# Nanobody design against a DUF6482 family protein from *Pseudomonas aeruginosa*

Target sequence: MNMQDLAGRVQAGHIDALHLVSLEGGIYVLEAQMGGRAYPVEDDLGQPVSLRSVEHARQVLRGLDRVPVSLVS

Starting nanobody, numbered sequentially along the chain: QVQLVESGGGLVQAGGSLRLSCAASGFTVDDDSMWWYRQAPGKEREWVAAIAPGGDKTWYADSVKGRFTISRDNAKNTVYLQMNSLKPEDTAVYYCNVHIVESPDDVRAYWGQGTQVTVSA

Computed backbone of the complex, before any changes:
């Protein structure tokens, strides 16, 4: 799902959590937990969001404060 | 126990094809997103492809679009990476990866051991 779809699903109460998953190489991936499953969140180019820091993740997630965010490592 | 085992790597000429397999145990491949990454010598690990839970959406890095296809066989609990039109630049160790929700506060990343792909000119 892209960021716009994510925002709509958050507003509808369908998103249980967001997971910022730490991968090797200093990369973080963003996943949305919905219905017991984790779905990749896409950037504006339709690619899975790839983040280089927790601070960058906070900027990307502004306005989605209604859902808990877990840092996964 | 979650385990991922990659296979199907080998030596192939440029323009050739290989199919990689990621055999999963300890979870159902249809229930989670599944990812392929690769790492060439002296380079950072890079993302290659991903497939959504339920399998109705796939993603590819720009460098592999149109050449690689990720797929899933739920009966074998296995994810595949079909690699066509291989280039020397595709030479790397390929890894499959999954992120399992253990609890609302505990999501874990699992990796296979990797399989070597070598593409000769």
């Amino acid at each position: 799902m892209n960021m716009q779809d994510l925002a709509g699903r958050v507003q509808a109460g369908h998103i249980d959590a967001l997971h910022l998953v730490s991968l090797e190489g200093g990369i973080y991936v963003l996943e949305a937990q919905m219905g017991g499953r984790a779905y990749p969140v896409e950037d504006d180019l339709g690619q899975p969001v790839s983040l280089r820091s927790v601070e960058h993740a906070r900027q990307v997630l502004r306005g989605l404060d209604r859902v808990p965010v877990s840092l996964v490592s | 126990q979650v385990q991922l085992v990659e296979s199907g790597g080998g030596l192939v000429q440029a323009g050739g094809s290989l199919r990689l397999s990621c055999a999963a145990s300890g979870f159902t491949v249809d229930d989670d997103s599944m990812w392929w990454y690769r790492q060439a010598p002296g380079k950072e690990r890079e993302w290659v492809a991903a497939i959504a839970p339920g399998g109705d959406k796939t993603w590819y890095a720009d460098s592999v679009k149109g050449r690689f296809t990720i797929s899933r066989d739920n009966a074998k609990n296995t994810v595949y990476l079909q690699m066509n039109s291989l280039k020397p630049e595709d030479t790397a160790v390929y890894y499959c990866n999954v992120h399992i929700v253990e609890s609302p506060d505990d999501v874990r990343a699992y990796w296979g051991q990797g399989t070597q792909v070598t593409v000769s000119a």

All structures and binding effects described here are computational predictions, with no experimental measurement behind them.

## 1. K57→T

K57→T, in the binder's CDR2, is predicted to be damaging relative to the starting design. The lysine forms a salt bridge with target E42, and the variant cannot be placed on the target with confidence. Threonine is short and uncharged, so losing that ion pair is the likely cost.

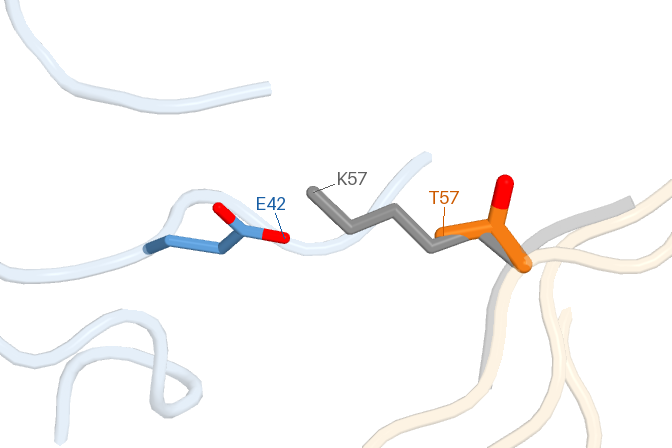
K57→T near target E42, with the old side chain in gray, the new one in orange and target residues in blue. In every panel, a dashed line is a polar contact in that particular model; some don't hold up in repeat predictions, and the text doesn't count them.

## 2. V107→M

In CDR3, V107→M is also predicted to be damaging. Valine rests against H19 and V72 on the target's strands, while the methionine variant has no reliable binding mode. A longer, more flexible side chain may fit this patch poorly despite being hydrophobic.

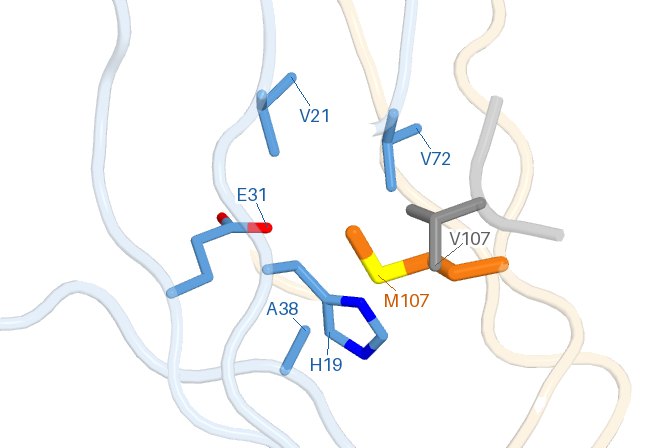
V107→M with target H19, V21, E31, A38 and V72.

## 3. P53→W

The prediction for P53→W in CDR2 is damaging. Proline lies against target R37 and Y39; with tryptophan, the complex becomes uncertain. The indole may be too bulky here, and the loop also loses proline's backbone restraint.

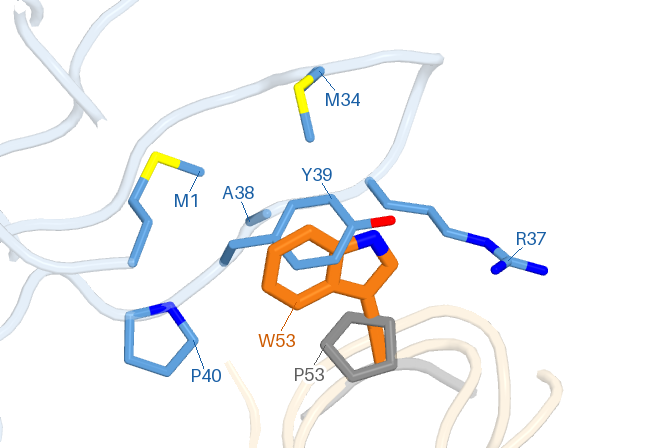
P53→W laid onto the earlier design's pose, with target residues including R37, A38, Y39 and P40.

## 4. S33→D/R108→I

Together, S33→D/R108→I are predicted to be damaging. Binder S33, in CDR1, hydrogen-bonds to target E31 and contacts P40, whereas R108 in CDR3 only grazes target V72. No dependable complex emerges. An aspartate beside E31 could be repelled, but the two substitutions cannot be judged separately.

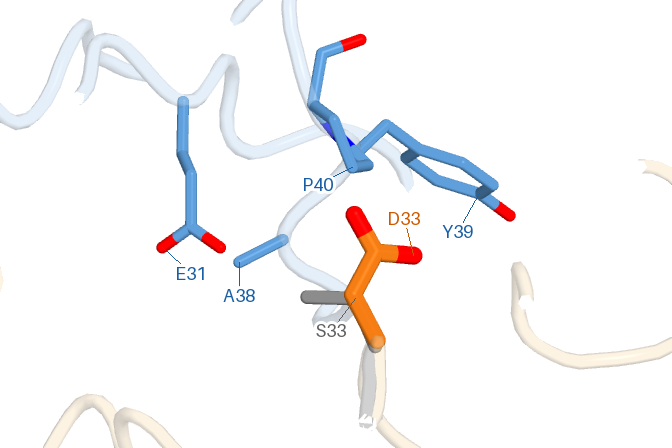
S33→D laid onto the earlier design's pose, with target E31, A38, Y39 and P40.

## 5. S33→T

S33→T is predicted to be strongly advantageous, and this variant becomes the best design so far. Threonine keeps the contact with target P40 but hydrogen-bonds to the backbone of A38 instead of to E31. Elsewhere, binder D31 gains a backbone hydrogen bond to target R37, and binder V101 settles against target G36 and R37. The added methyl group plausibly orients the hydroxyl toward the target's strand, helping CDR1 and CDR3 seat together.

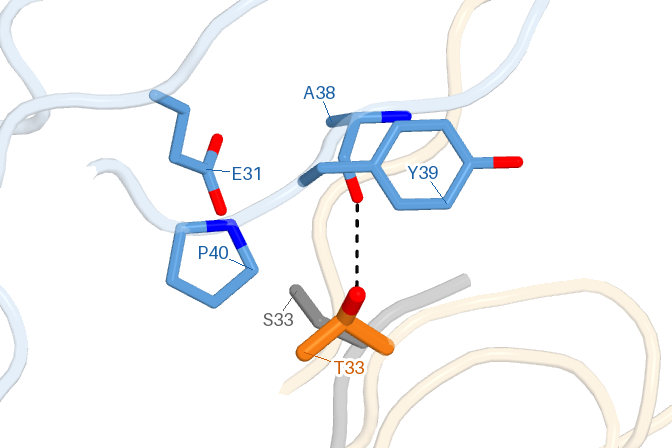
S33→T with target E31, A38, Y39 and P40.

## 6. P104→V

P104→V in CDR3 is predicted to be tolerated, with no clear gain, so it is not kept. Both residues make a backbone hydrogen bond to target Q33. A main-chain contact can survive a change of side chain, which probably explains the indifference.

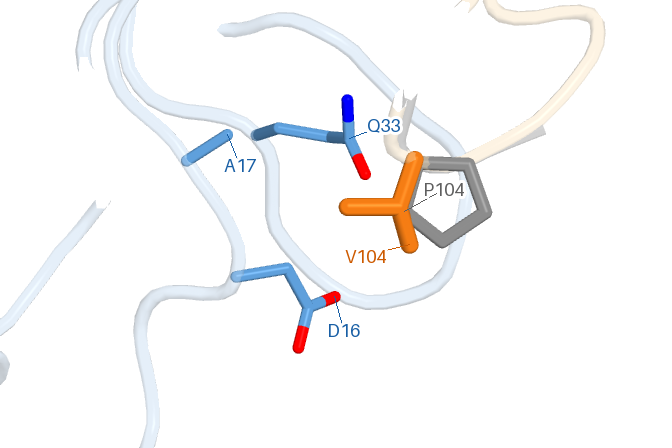
P104→V with target D16, A17 and Q33.

## 7. D32→N/P104→V

The pair D32→N/P104→V is predicted to be advantageous, and both are carried forward. Binder residue 32, in CDR1, has no persistent target contact as either aspartate or asparagine. V104 retains the backbone bond to target Q33, while binder D31 loses its backbone bond to target R37.

Since P104→V alone changes little, the gain seems to require D32→N, by itself or in combination. The contacts do not explain it, though removing a negative charge near an acidic target surface might help.

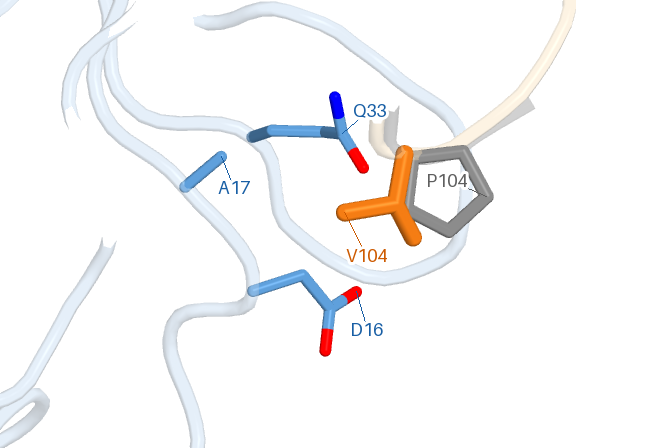
P104→V with target D16, A17 and Q33.

## 8. W59→K/V101→A

Against the new best design so far, W59→K/V101→A is predicted to be severely damaging. W59 in CDR2 covers target P40, E42 and P48 and hydrogen-bonds to E42, while V101 in CDR3 contacts target Q33, G36 and R37. The variant has no trustworthy placement. Both substitutions remove packing surface, and either or both could be responsible.

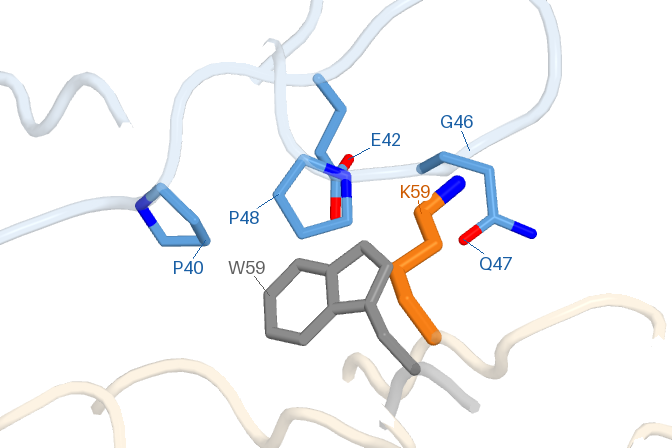
W59→K with target P40, E42, G46, Q47 and P48.

## 9. H99→Y/S103→E

A severely damaging effect is predicted for H99→Y/S103→E, both in CDR3. Histidine sits against target V21 and E31 and hydrogen-bonds to the latter; serine merely brushes target Q33. The model no longer settles on a convincing complex. Histidine's closer involvement makes it the likelier source, but this variant alone cannot establish that.

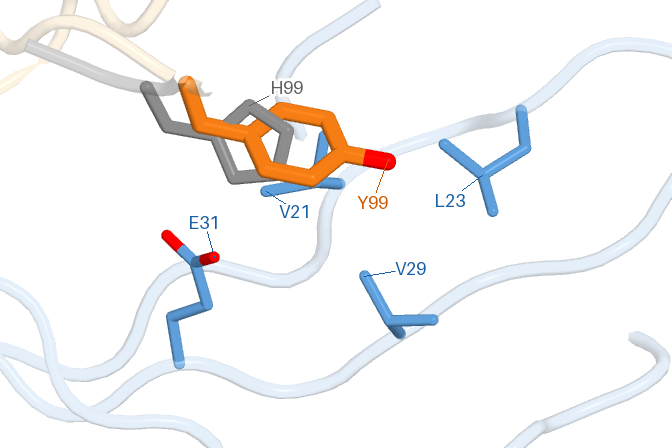
H99→Y with target V21, L23, V29 and E31.

## 10. S103→D/V107→P

S103→D/V107→P is likewise predicted to be severely damaging. Binder D103 lacks even serine's light touch on target Q33, while P107 keeps valine's contacts with target H19 and V72 and adds S70. Binder W35 gains a hydrogen bond to target E31 but leaves V29, and binder V101 loses target Q33 and G36.

The new contacts thus come at the expense of established packing. A shifted CDR3 is a reasonable explanation, whether it arises from the proline, the added charge or both.

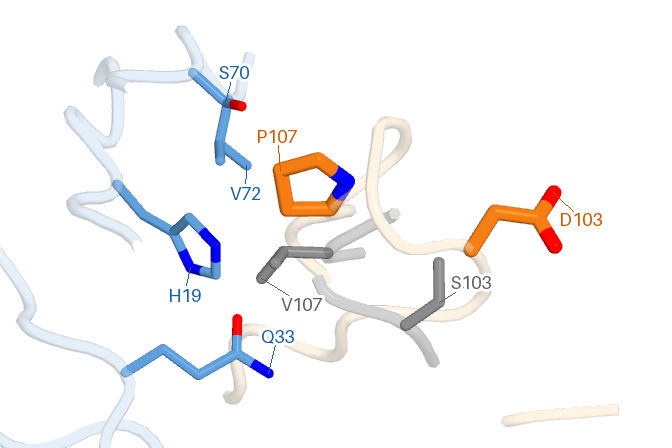
S103→D/V107→P with target H19, Q33, S70 and V72.

## 11. A109→Q

A109→Q in CDR3 is predicted to be advantageous and joins the best design so far. Alanine only skims target V72 and S73, whereas glutamine hydrogen-bonds to the backbone of target S22. Its longer, neutral side chain appears to reach a polar partner that alanine cannot, with no contacts lost elsewhere.

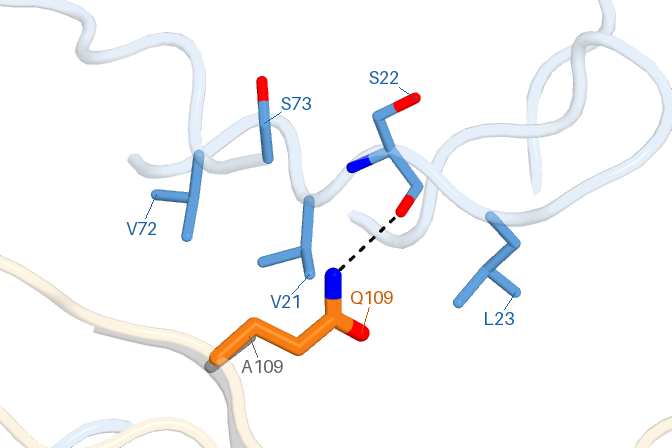
A109→Q with target V21, S22, L23, V72 and S73.

## 12. T33→S

Reverting with T33→S is predicted to be damaging. The binder's hydroxyl switches from the backbone of target A38 back to E31, and the P40 contact remains. Binder V101 picks up a contact with A38, evidently too little to compensate. This supports the idea that threonine's branch favors the more useful hydrogen bond.

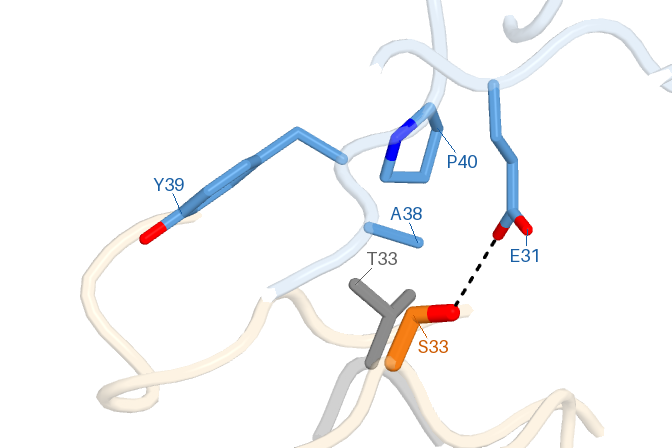
T33→S with target E31, A38, Y39 and P40.

## 13. P53→E

For P53→E, the predicted effect is damaging. Glutamate keeps proline's contact with target Y39 but loses R37, forming no salt bridge despite the complementary charge. Binder T33 also loses its bond to the target A38 backbone, while binder V101 gains contact with A38. Proline may therefore help position the neighboring CDR1 as well as supplying its own packing.

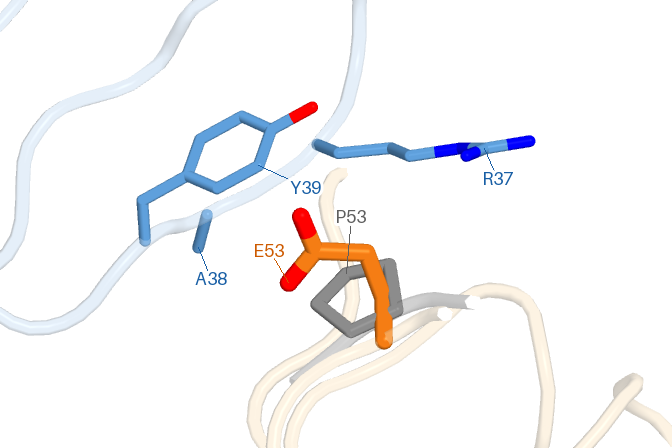
P53→E with target R37, A38 and Y39.

## 14. T33→V/K57→I

Combining T33→V/K57→I is predicted to be severely damaging, and the binding geometry becomes unreliable. Valine mimics threonine's shape but has no hydroxyl for the target A38 backbone, and isoleucine cannot form lysine's salt bridge with target E42. Two polar anchors are removed at once, so their shares of the loss are unknown.

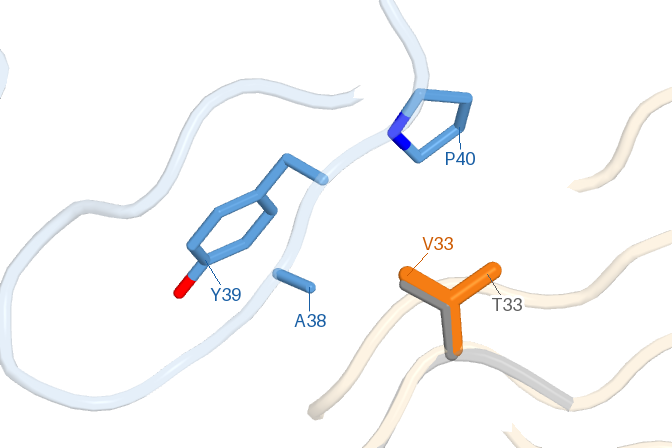
T33→V laid onto the earlier design's pose, with target A38, Y39 and P40.

## 15. P53→G

P53→G is predicted to be damaging too. Glycine loses target Y39 and makes only glancing contact with R37. As with glutamate, binder T33 loses its bond to target A38 while binder V101 gains contact there. Large, charged and minimal replacements all fall short, suggesting that proline's compact shape and rigidity are what suit this site.

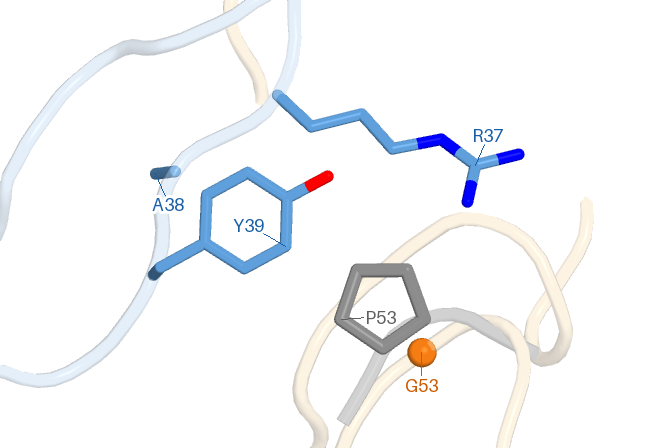
P53→G with target R37, A38 and Y39.

## 16. W59→Q

On its own, W59→Q is predicted to be severely damaging. Tryptophan spans target P40, E42 and P48, and without it no credible complex is found. Glutamine could in principle donate a hydrogen bond to E42, but it offers no broad ring face to the prolines. Together with the earlier lysine-containing variant, this points to aromatic packing as the main need.

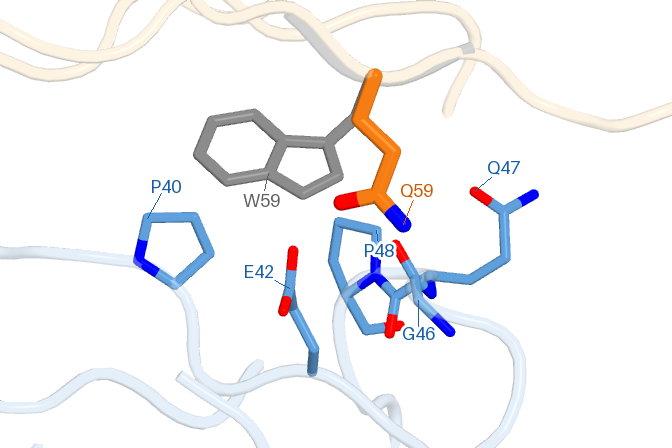
W59→Q laid onto the earlier design's pose, with target P40, E42, G46, Q47 and P48.

## 17. D31→H

D31→H in CDR1 is predicted to be tolerated, leaving the best design so far unchanged. The aspartate's salt bridge with target R37 gives way to histidine packing against the same arginine. Either that packing compensates or the ion pair contributes little to begin with.

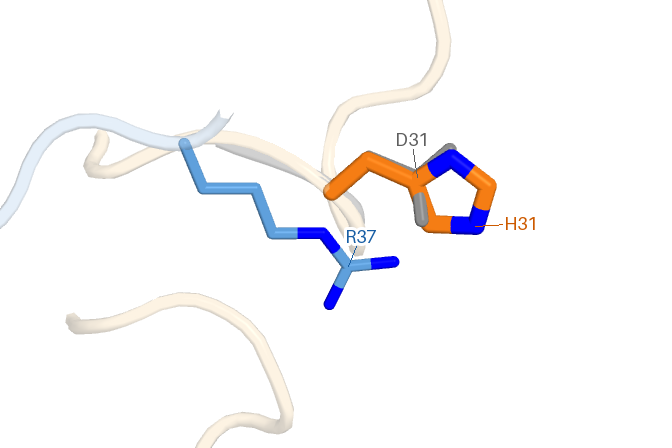
D31→H with target R37.

## 18. H99→Y

Taken alone, H99→Y is predicted to be severely damaging. Histidine's packing against target V21 and E31, and its hydrogen bond to E31, give way to an ill-defined complex. Tyrosine is longer and carries its donor farther out, probably too far for this site. This substitution would be enough to account for the H99→Y/S103→E result, leaving the effect of S103→E unknown.

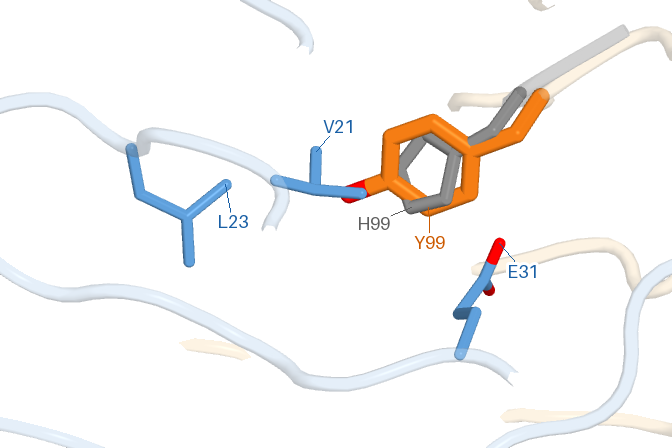
H99→Y with target V21, L23 and E31.

## 19. D31→E/P53→E

The prediction for D31→E/P53→E is damaging. The binder's new E31 lies against target R37 without retaining the salt bridge, and E53 contacts only Y39 of proline's two partners. Binder T33 again loses its bond to target A38, and new contacts from binder E44 to target G25 and binder V101 to target A38 do not make up the deficit. The result resembles P53→E alone, so there is no clear evidence of a separate cost from D31→E.

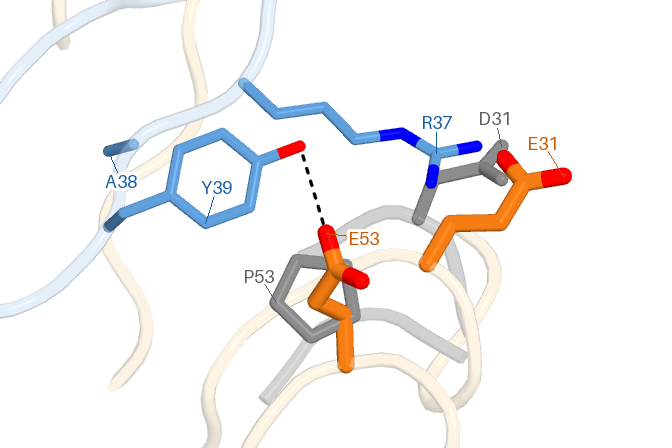
D31→E/P53→E with target R37, A38 and Y39.

## The resulting design

The best design overall is variant 11, carrying D32→N/S33→T/P104→V/A109→Q. It is predicted to be strongly advantageous over the starting nanobody, and its interface is modelled with confidence.

Final sequence: QVQLVESGGGLVQAGGSLRLSCAASGFTVDDNTMWWYRQAPGKEREWVAAIAPGGDKTWYADSVKGRFTISRDNAKNTVYLQMNSLKPEDTAVYYCNVHIVESVDDVRQYWGQGTQVTVSA

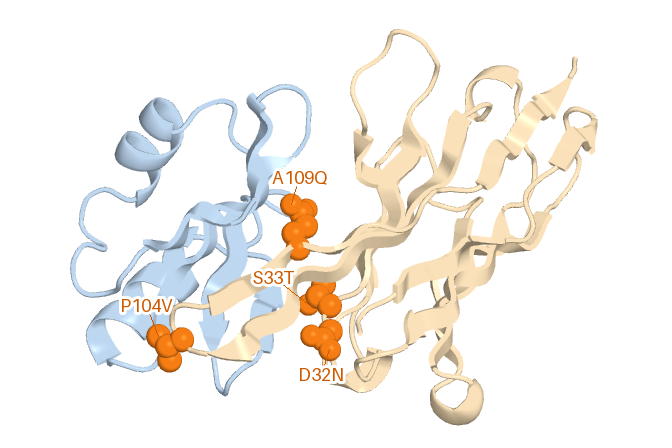
The whole final complex, with the target in pale blue, the binder in pale orange and side chains that differ from the start as orange spheres.

## What this target wants from a binder

The predictions favor a tryptophan at binder position 59, covering target P40, E42 and P48, and a histidine at 99, fitted against target V21 and E31. They also favor neutral side chains that bond to the target's backbone: threonine at 33 for A38 and glutamine at 109 for S22. Proline at 53 suits target R37 and Y39, lysine at 57 pairs with target E42, and a compact valine at 107 suits target H19 and V72.

Binder V101 adds packing around target Q33, G36 and R37, though it is never changed alone. The remaining support is untested by substitution: binder W35 on target V29, P40 and P48, binder W47 and Y60 around target Q47, binder Y37 and W111 on target L23, and binder R45 paired with target E24.

There is more latitude at binder position 31, which accepts histidine, and at 104, which accepts proline or valine. Asparagine at 32 is favored alongside V104 for reasons the contacts do not reveal. The predictions argue against bulkier residues at 53, 99 and 107, against trading W59 for a flexible polar side chain, and against removing the charge at 57. New contacts are also best avoided when they come at the cost of the T33 hydrogen bond or the existing CDR3 packing.